# Editing an antibody Fv against a Streptomyces ArsR family regulator

The target was an ArsR family transcriptional regulator from Streptomyces: MAATPAADPAAEPAHPDVDRPHVDRLELVEVLAALGHPVRLEIVRRLASGSEAFCGEVVPDLPRSSVTHHLKTLYESGVITRRPAGRRLYLALRRDDLELRFPGLLALVLG

The starting Fv, with heavy (H:) and light (L:) chains each numbered sequentially, was: VH: QITLKESGPTLVKPTQTLTLTCTFSGFSLTELGMGISWIRQPPGKALEWLASITSSDVKRYNPSLKSRLTVTKDTSKNQVVLTMTNMDPVDTATYYCARLYDYILDYWGQGTLVTVSS VL: DIQMTQSPSSLSTSVGDRVTITCRASQDISDYVAWYQQKPGKAPKLLIYDASTLQSGVASRFSGSGSGTDFTFTISSLQPEDVATYFCQQNNYYPYTFGQGTKLEIK

In silico complex, binder last:
């Protein structure tokens, strides 16, 4: 019923999980574009099997700079959250938000 | 207070297997994002990274030494064990363990000199 | 493997002088460089990570800069306790590799 405005992923909030964008700002084309890469699909699959993961362990064979770029793409599209804790960065899939906004999408993507 | 200490033999003969234990306190490998790395330094030469193991049991090895190295952990004892096979005199070095925290080696043990000679 | 080439290999200078040590990576490593201090007979001590971030508890006279392939470590005013060997390390690509070190002495 209510039109949900299309939105780009917001800039990283000052306090990430407190100030994250509402689910209605997620855009299907941006989410699909973010998921359209083998490395990013692998990251999503690993996050789907748990509640949180440390960024240094999701794709251990890639250079740090490559992992960072892929995580930024996933974060800016709204597929994942990022939670800094000291020098560590913890990742989680925005599972409930993605299911609310795009019912069935994650099931299709994860197979 | 974070501390790490290396223990094991100080003299090893060529072809023997070296086993070193890192015992640490002040942190735990039950925390996501924590790990231990092993690094060596031949006398007067550059540091060389050998291996790492994380709380999630992700293990990494220097490719040039991969066939000779094994790293394992015992989280309940706060210990990490490095095994290096087929030792040679060129492997003579001080061996360090260090805490791996978000790719960074922020606390190091004092090191243990391992001499490889007949 | 990424080669980290330090310059100079040794340096002798006076208390109070500004010290500059450089490190060059054989390919782009973003800003993923750490700098360590190692005093004789001791383990390395982390001073700087991610090219420019000062480790907690490290004196503010130490600083770092750079990105890509060229990195600089600076001591703004050399103190007697700074006599040591200094190493850069990259941690972008496995295996993580160290520079050969710069031996710093006071004349």
């Amino acid at each position: 019923m209510a039109a949900t405005p299309a939105a780009d992923p917001a800039a990283e909030p000052a306090h990430p999980d407190v100030d994250r964008p509402h689910v209605d700002r997620l855009e299907l084309v941006e989410v699909l574009a973010a998921l359209g890469h083998p490395v990013r699909l692998e990251i999503v699959r690993r996050l789907a099997s748990g509640s949180e993961a440390f960024c240094g362990e999701v794709v251990p064979d890639l250079p740090r700079s490559s992992v960072t770029h892929h995580l930024k793409t996933l974060y800016e599209s709204g597929v994942i959250t990022r939670r800094p804790a000291g020098r560590r960065l913890y990742l989680a899939l925005r599972r409930d938000d993605l299911e609310l906004r795009f019912p069935g999408l994650l099931a299709l993507v994860l197979g | 207070q974070i501390t790490l200490k290396e223990s094991g033999p100080t003299l090893v003969k060529p072809t023997q297997t070296l086993t070193l234990t890192c015992t640490f306190s002040g942190f735990s490998l039950t925390e996501l994002g924590m790990g231990i790395s092993w690094i060596r330094q031949p006398p007067g030469k550059a540091l060389e990274w050998l291996a790492s193991i994380t709380s999630s049991d992700v293990k990494r090895y220097n490719p040039s030494l991969k066939s000779r190295l094994t790293v394992t952990k015992d989280t309940s004892k706060n210990q990490v064990v490095l095994t290096m096979t087929n030792m040679d005199p060129v492997d003579t070095a001080t061996y360090y363990c260090a805490r791996l925290y978000d790719y960074i080696l922020d606390y190091w043990g004092q090191g243990t000199l391992v001499t490889v000679s007949s | 493997d990424i080669q980290m080439t330090q310059s100079p290999s040794s340096l002798s200078t006076s208390v109070g002088d500004r010290v500059t040590i450089t490190c060059r990576a054989s390919q782009d490593i973003s800003d993923y460089v750490a700098w360590y201090q190692q005093k004789p007979g001791k383990a390395p001590k982390l001073l700087i990570y991610d090219a420019s971030t000062l480790q907690s508890g490290v004196a503010s006279r130490f600083s770092g800069s750079g990105s890509g392939t060229d990195f600089t470590f600076t001591i703004s005013s050399l103190q007697p306790e700074d006599v040591a060997t200094y190493f850069c390390q990259q941690n972008n690509y496995y295996p993580y590799t160290f520079g050969q070190g710069t031996k710093l002495e006071i004349k």

All structures and outcomes here were computed predictions, untested by experiment.

## Step 1: H:L32W

This edit enlarged H:Leu32, which rested against the target's Ala53 and Tyr90 and made backbone hydrogen bonds to its Arg88 and Tyr90. The variant's predicted hold on the target was weaker, so the starting design remained the parent, the best design so far. Tryptophan could not be placed reliably, and may have been too bulky.

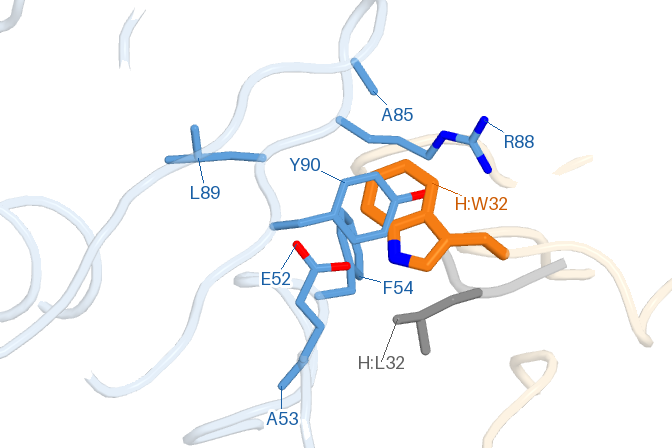
H:L32W overlaid on the parent's pose near target Ala53, Arg88 and Tyr90, with the old side chain gray, the new one orange and target residues blue. Each close-up shows one of several predicted models, with close polar atoms joined by dashes; the text goes by what most predictions agree on, which may be fewer bonds.

## Step 2: H:E31D

H:Glu31, salt-bridged to target Arg88, was shortened to aspartate. Relative to the parent, this made a roughly equivalent binder in the prediction, and it was not kept. Aspartate hardly reached Arg88, suggesting that this particular bridge contributed little.

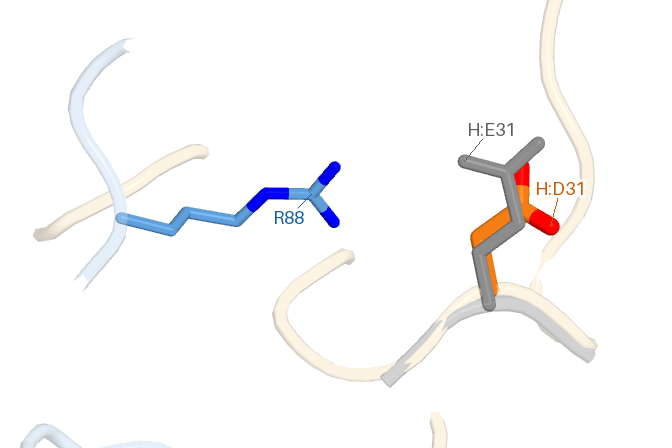
H:E31D beside target Arg88.

## Step 3: H:M34V + H:D102G

Two side chains shrank together: H:Met34, which grazed target Arg88, and H:Asp102, which lay against target Phe54 and Arg87. With the parent as the baseline, the pair raised predicted affinity and was carried forward.

Both new residues made only glancing contact, but neighboring H:Tyr103 gained packing against target Phe54 and Cys55 and a hydrogen bond to the Gly56 backbone. Glycine may have let the loop settle closer, although neither edit was tested alone.

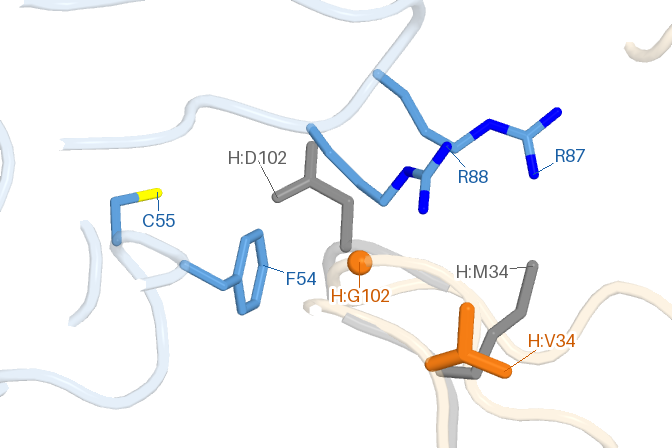
H:M34V + H:D102G near target Phe54, Cys55, Arg87 and Arg88.

## Step 4: L:Q55E

L:Gln55, hydrogen-bonded to target Arg87, became glutamate. In this variant the modelled hold on the target was stronger, and it became the parent. The hydrogen bond turned into a salt bridge. Glutamate adds negative charge with little change in shape, which probably suited Arg87 in this parent.

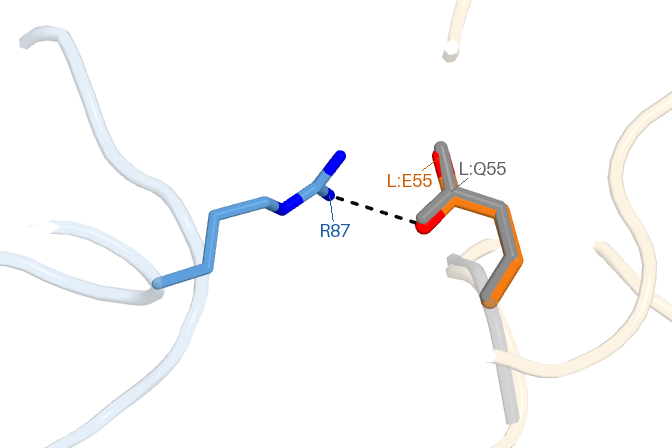
L:Q55E beside target Arg87, with the earlier binder overlaid on the new pose.

## Step 5: L:Y32Q

Glutamine replaced L:Tyr32, which leaned on target Arg64 and Ser65 and hydrogen-bonded to Thr68. Compared with the parent, this made a far poorer predicted binder, and the edit was dropped. No dependable bound arrangement emerged. Glutamine can form hydrogen bonds, but presumably could not replace the ring's broad contact with the target helix.

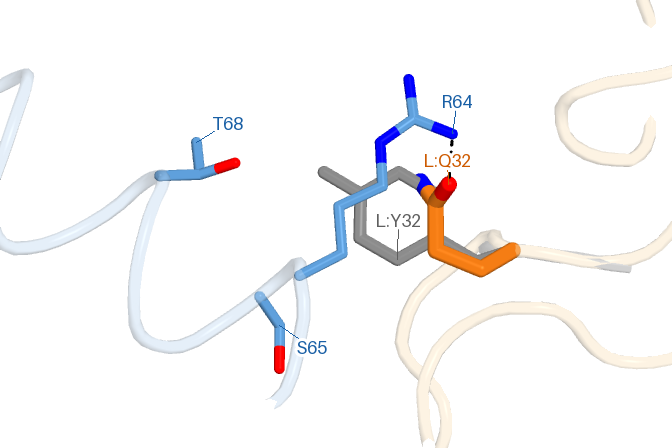
L:Y32Q near target Arg64, Ser65 and Thr68.

## Step 6: H:L32E

This edit put an acid in place of H:Leu32, the side chain against target Ala53 and Tyr90. It lowered computed affinity from the parent's level and was discarded.

Glutamate kept the backbone bonds, touched target Ala53 and Phe54, and hydrogen-bonded to the Phe54 backbone. However, it lost the Tyr90 packing and sat near the like charge of target Glu57. Together with the tryptophan result, this suggested a preference for a medium-sized, nonpolar residue.

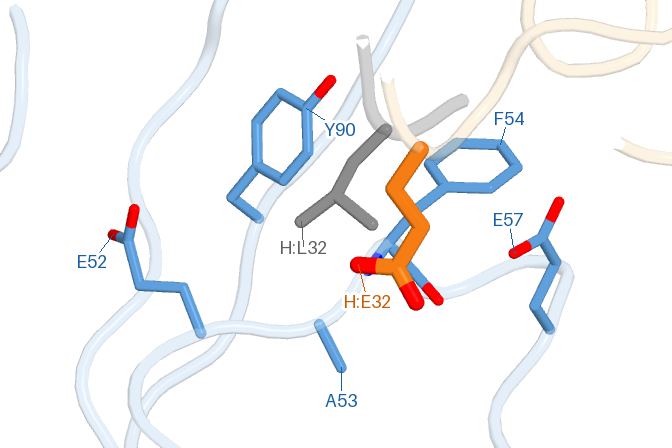
H:L32E among target Ala53, Phe54, Glu57 and Tyr90.

## Step 7: H:Y103F

The hydroxyl was removed from H:Tyr103, which contacted target Phe54, Cys55, Gly56 and Arg64 and hydrogen-bonded to the Gly56 backbone. The variant's predicted grip was stronger, and the edit was kept.

Phenylalanine preserved the packing without the hydrogen bond. Elsewhere, H:Leu32 reached target Glu52, while some contacts with target Pro60, Arg87 and Arg88 disappeared. Taking a hydroxyl out of water has a cost, which its bond here may not have repaid.

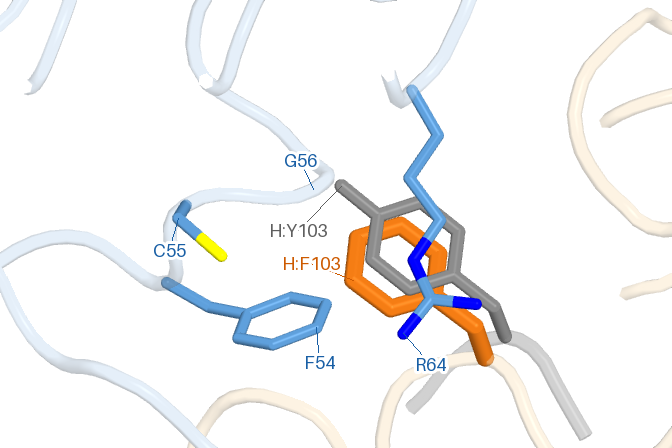
H:Y103F beside target Phe54, Cys55, Gly56 and Arg64.

## Step 8: H:G33V

Valine replaced H:Gly33, which only brushed target Phe54 and Arg88. Relative to the parent, the result was predicted to be a much poorer binder and was set aside.

Valine pressed against both residues, but the binder shifted. Despite new contacts with target Pro60, H:Glu31 lost its salt bridge and H:Leu32 lost its packing against target Glu52 and Ala53. There was probably too little room for a branched side chain.

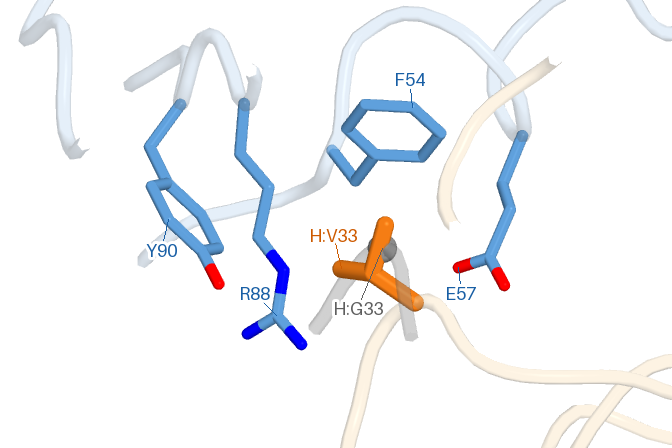
H:G33V near target Phe54, Glu57, Arg88 and Tyr90.

## Step 9: H:D106Q

H:Asp106, salt-bridged to target Arg87, became neutral glutamine. Against the parent's baseline, this sharply lowered predicted affinity, so aspartate stayed. Glutamine scarcely met Arg87. The lost bridge apparently outweighed both new packing by H:Ile104 and the separation of Arg87 from the similarly charged H:Arg99.

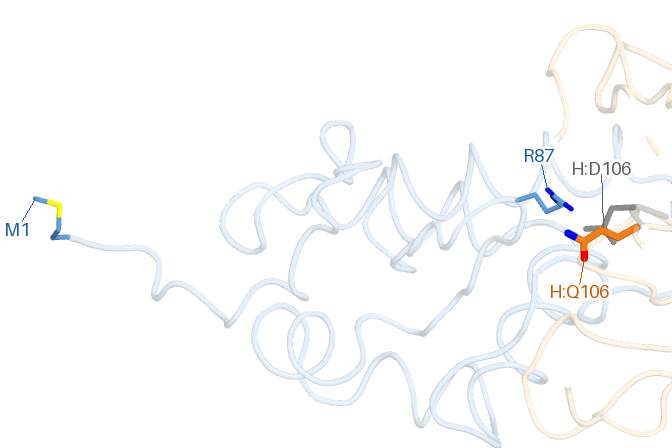
H:D106Q with target Met1 and Arg87.

## Step 10: L:S56E

Glutamate replaced L:Ser56, which had no consistent contact with the target. The variant's computed hold was essentially unchanged, and the parent stood. Glutamate found no steady partner either, suggesting that charge merely near the interface offered little.

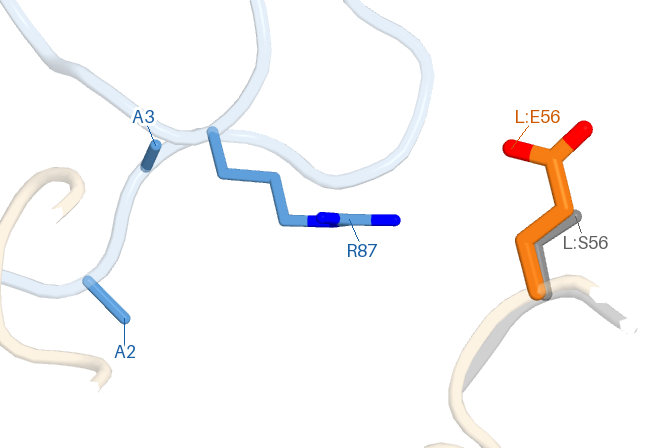
L:S56E with target Ala2, Ala3 and Arg87.

## Step 11: L:N91Y

L:Asn91, hydrogen-bonded to target Arg64, was exchanged for tyrosine. This made a far poorer predicted binder than the parent and was not adopted. Tyrosine lost the bond and only skimmed Arg64. The compact amide likely placed a polar group where the longer ring could not.

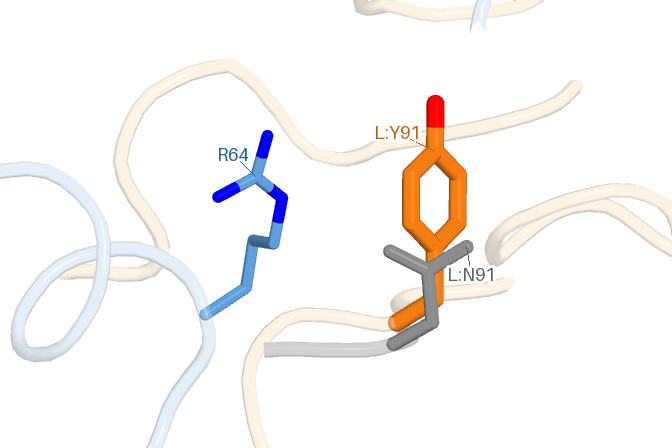
L:N91Y beside target Arg64.

## Step 12: L:S30P + L:Y32L

These edits changed L:Ser30, in faint contact with target Ser65, and L:Tyr32, which engaged target Arg64, Ser65 and Thr68. Together they lowered modelled affinity relative to the parent, and neither was kept.

Proline settled against Ser65, while leucine retained only the Arg64 contact. Losing tyrosine's ring and hydroxyl was a plausible cause, consistent with step 5, but proline's effect could not be separated.

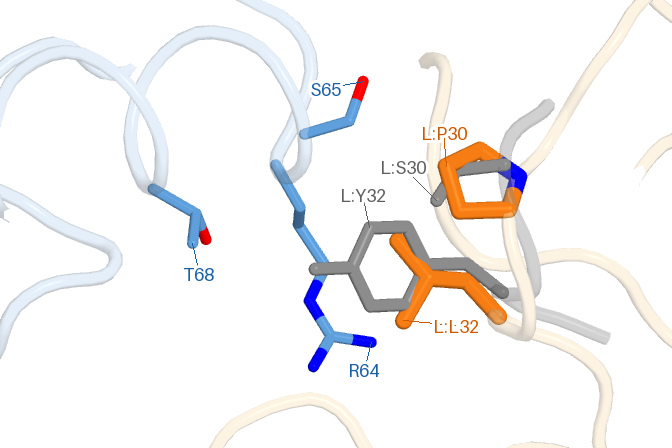
L:S30P + L:Y32L near target Arg64, Ser65 and Thr68.

## Step 13: L:N92H

Histidine replaced L:Asn92, which hydrogen-bonded to the backbones of target Arg64 and Ser65 and to the Ser65 side chain. In this variant the predicted hold was much weaker, so asparagine was retained.

Histidine lay against target Pro63 and Ser65, but kept only the backbone-to-backbone bond with Arg64. L:Tyr32 also lost its bond to target Thr68. The added packing seemed a poor substitute for well-aligned hydrogen bonds.

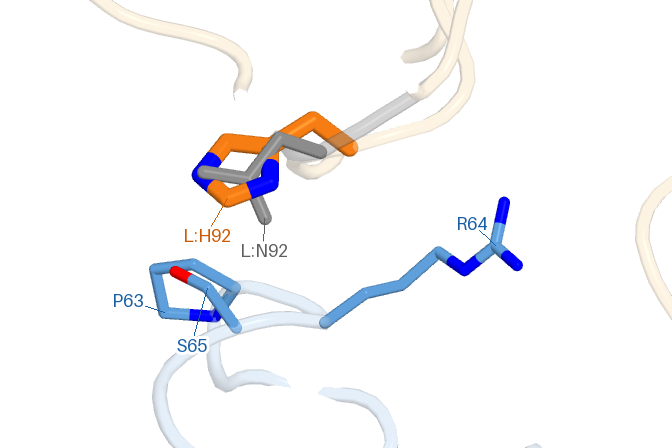
L:N92H beside target Pro63, Arg64 and Ser65.

## Step 14: L:Y32E + L:Y93S

Two rings were removed: L:Tyr32, on the target helix at Arg64, Ser65 and Thr68, and L:Tyr93, against target Pro63. Relative to the parent, the pair made a far poorer binder in the prediction and was rejected.

Glutamate formed a salt bridge with Arg64 but lost Ser65 and Thr68, and serine hardly contacted Pro63. L:Asn92 also lost hydrogen bonds to the target backbone. The new bridge apparently could not cover these losses, though each edit's share remained unknown.

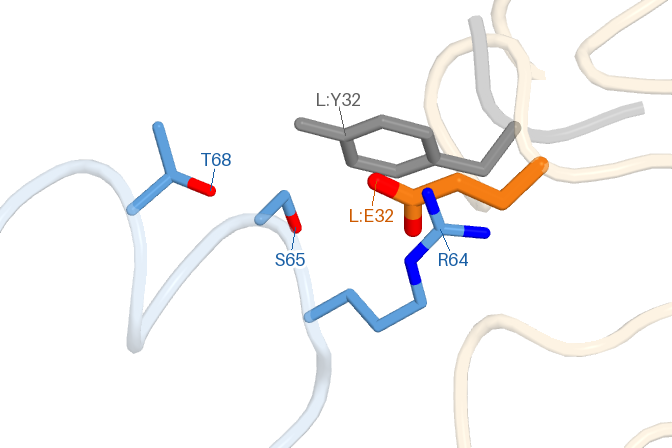
The L:Y32E edit near target Arg64, Ser65 and Thr68.

## Step 15: H:Y101D

Aspartate replaced H:Tyr101, which rested on target Arg87 and Arg88 and hydrogen-bonded to the latter. With the parent as the baseline, this raised predicted affinity and was carried forward.

Aspartate formed salt bridges with both arginines, while H:Ile104 and H:Asp106 gained packing against Arg87. A small acid probably matched this positively charged loop better than a neutral ring did.

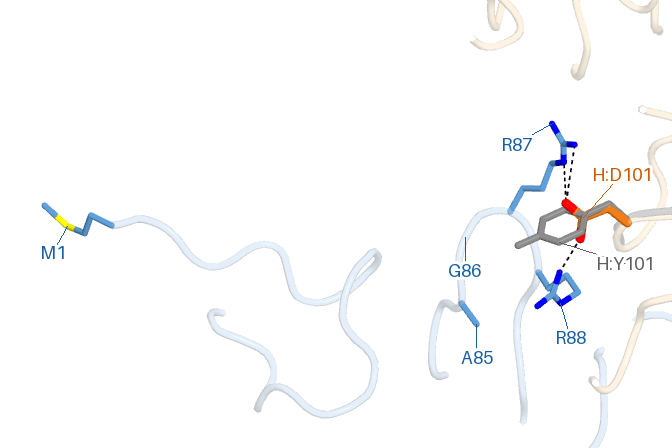
H:Y101D near target Gly86, Arg87 and Arg88.

## Step 16: L:D50F

L:Asp50, salt-bridged to target Arg64, became phenylalanine. The variant's expected hold was weaker, leaving the parent in place. The ring contacted target Pro9 instead, a nonpolar contact that likely did not make up for depriving Arg64 of its countercharge.

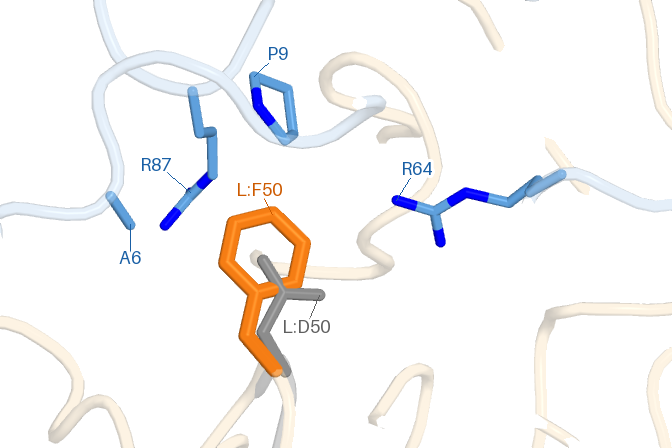
L:D50F with target Pro9, Arg64 and Arg87, the earlier binder overlaid on the new pose.

## Step 17: L:E55Q

L:Glu55, salt-bridged to target Arg87, reverted to glutamine. The predicted binder was about equivalent to the parent, so glutamate stayed. The bridge became a hydrogen bond again. This charge had helped in step 4, but H:Asp101 had since given Arg87 another acidic partner, perhaps making it dispensable.

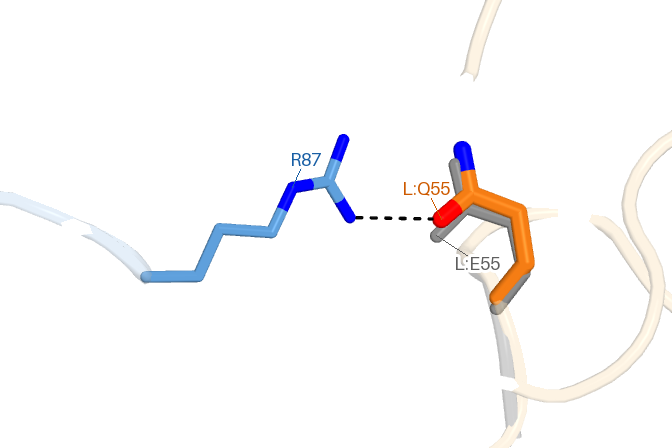
L:E55Q beside target Arg87.

## The final design: H:M34V + H:Y101D + H:D102G + H:Y103F + L:Q55E

The design from step 15 was the best overall. It had a confidently modelled interface and was predicted to bind far better than the start.

Its sequence was: VH: QITLKESGPTLVKPTQTLTLTCTFSGFSLTELGVGISWIRQPPGKALEWLASITSSDVKRYNPSLKSRLTVTKDTSKNQVVLTMTNMDPVDTATYYCARLDGFILDYWGQGTLVTVSS VL: DIQMTQSPSSLSTSVGDRVTITCRASQDISDYVAWYQQKPGKAPKLLIYDASTLESGVASRFSGSGSGTDFTFTISSLQPEDVATYFCQQNNYYPYTFGQGTKLEIK

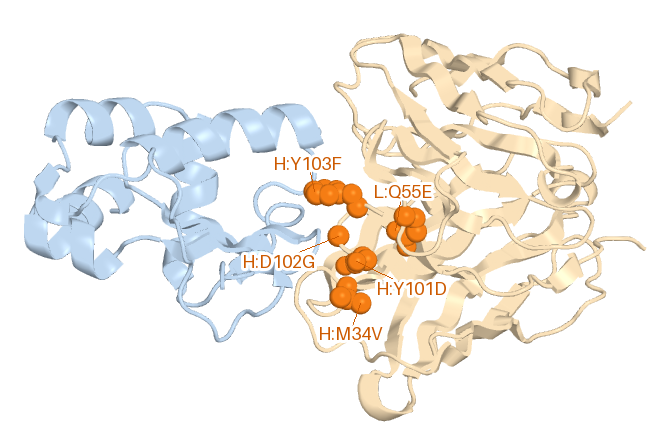
The whole final complex, with the target pale blue, the binder pale orange and side chains that differ from the start as orange spheres.

## What this target wanted from a binder

The predictions favored acids placed directly against the target's arginines: H:Asp106 at Arg87, H:Asp101 at Arg87 and Arg88, and L:Asp50 at Arg64. The charge of L:Glu55 mattered little in the final design, and neither the H:Glu31 bridge nor an extra acid at L:56 showed a clear benefit.

Along the target's Arg64, Ser65 and Thr68, they favored the ring of L:Tyr32 and the small hydrogen-bonding amides of L:Asn91 and L:Asn92. Around target Ala53 to Gly56, they preferred nonpolar packing from H:Leu32 and H:Phe103, with glycine at H:33. H:Val34 and H:Gly102 were supported only as a pair.

The predictions argued against extra bulk at H:32, H:33, L:91 and L:92, an acid at H:32 near target Glu57, replacing L:Tyr32, and removing the charge of H:Asp106 or L:Asp50.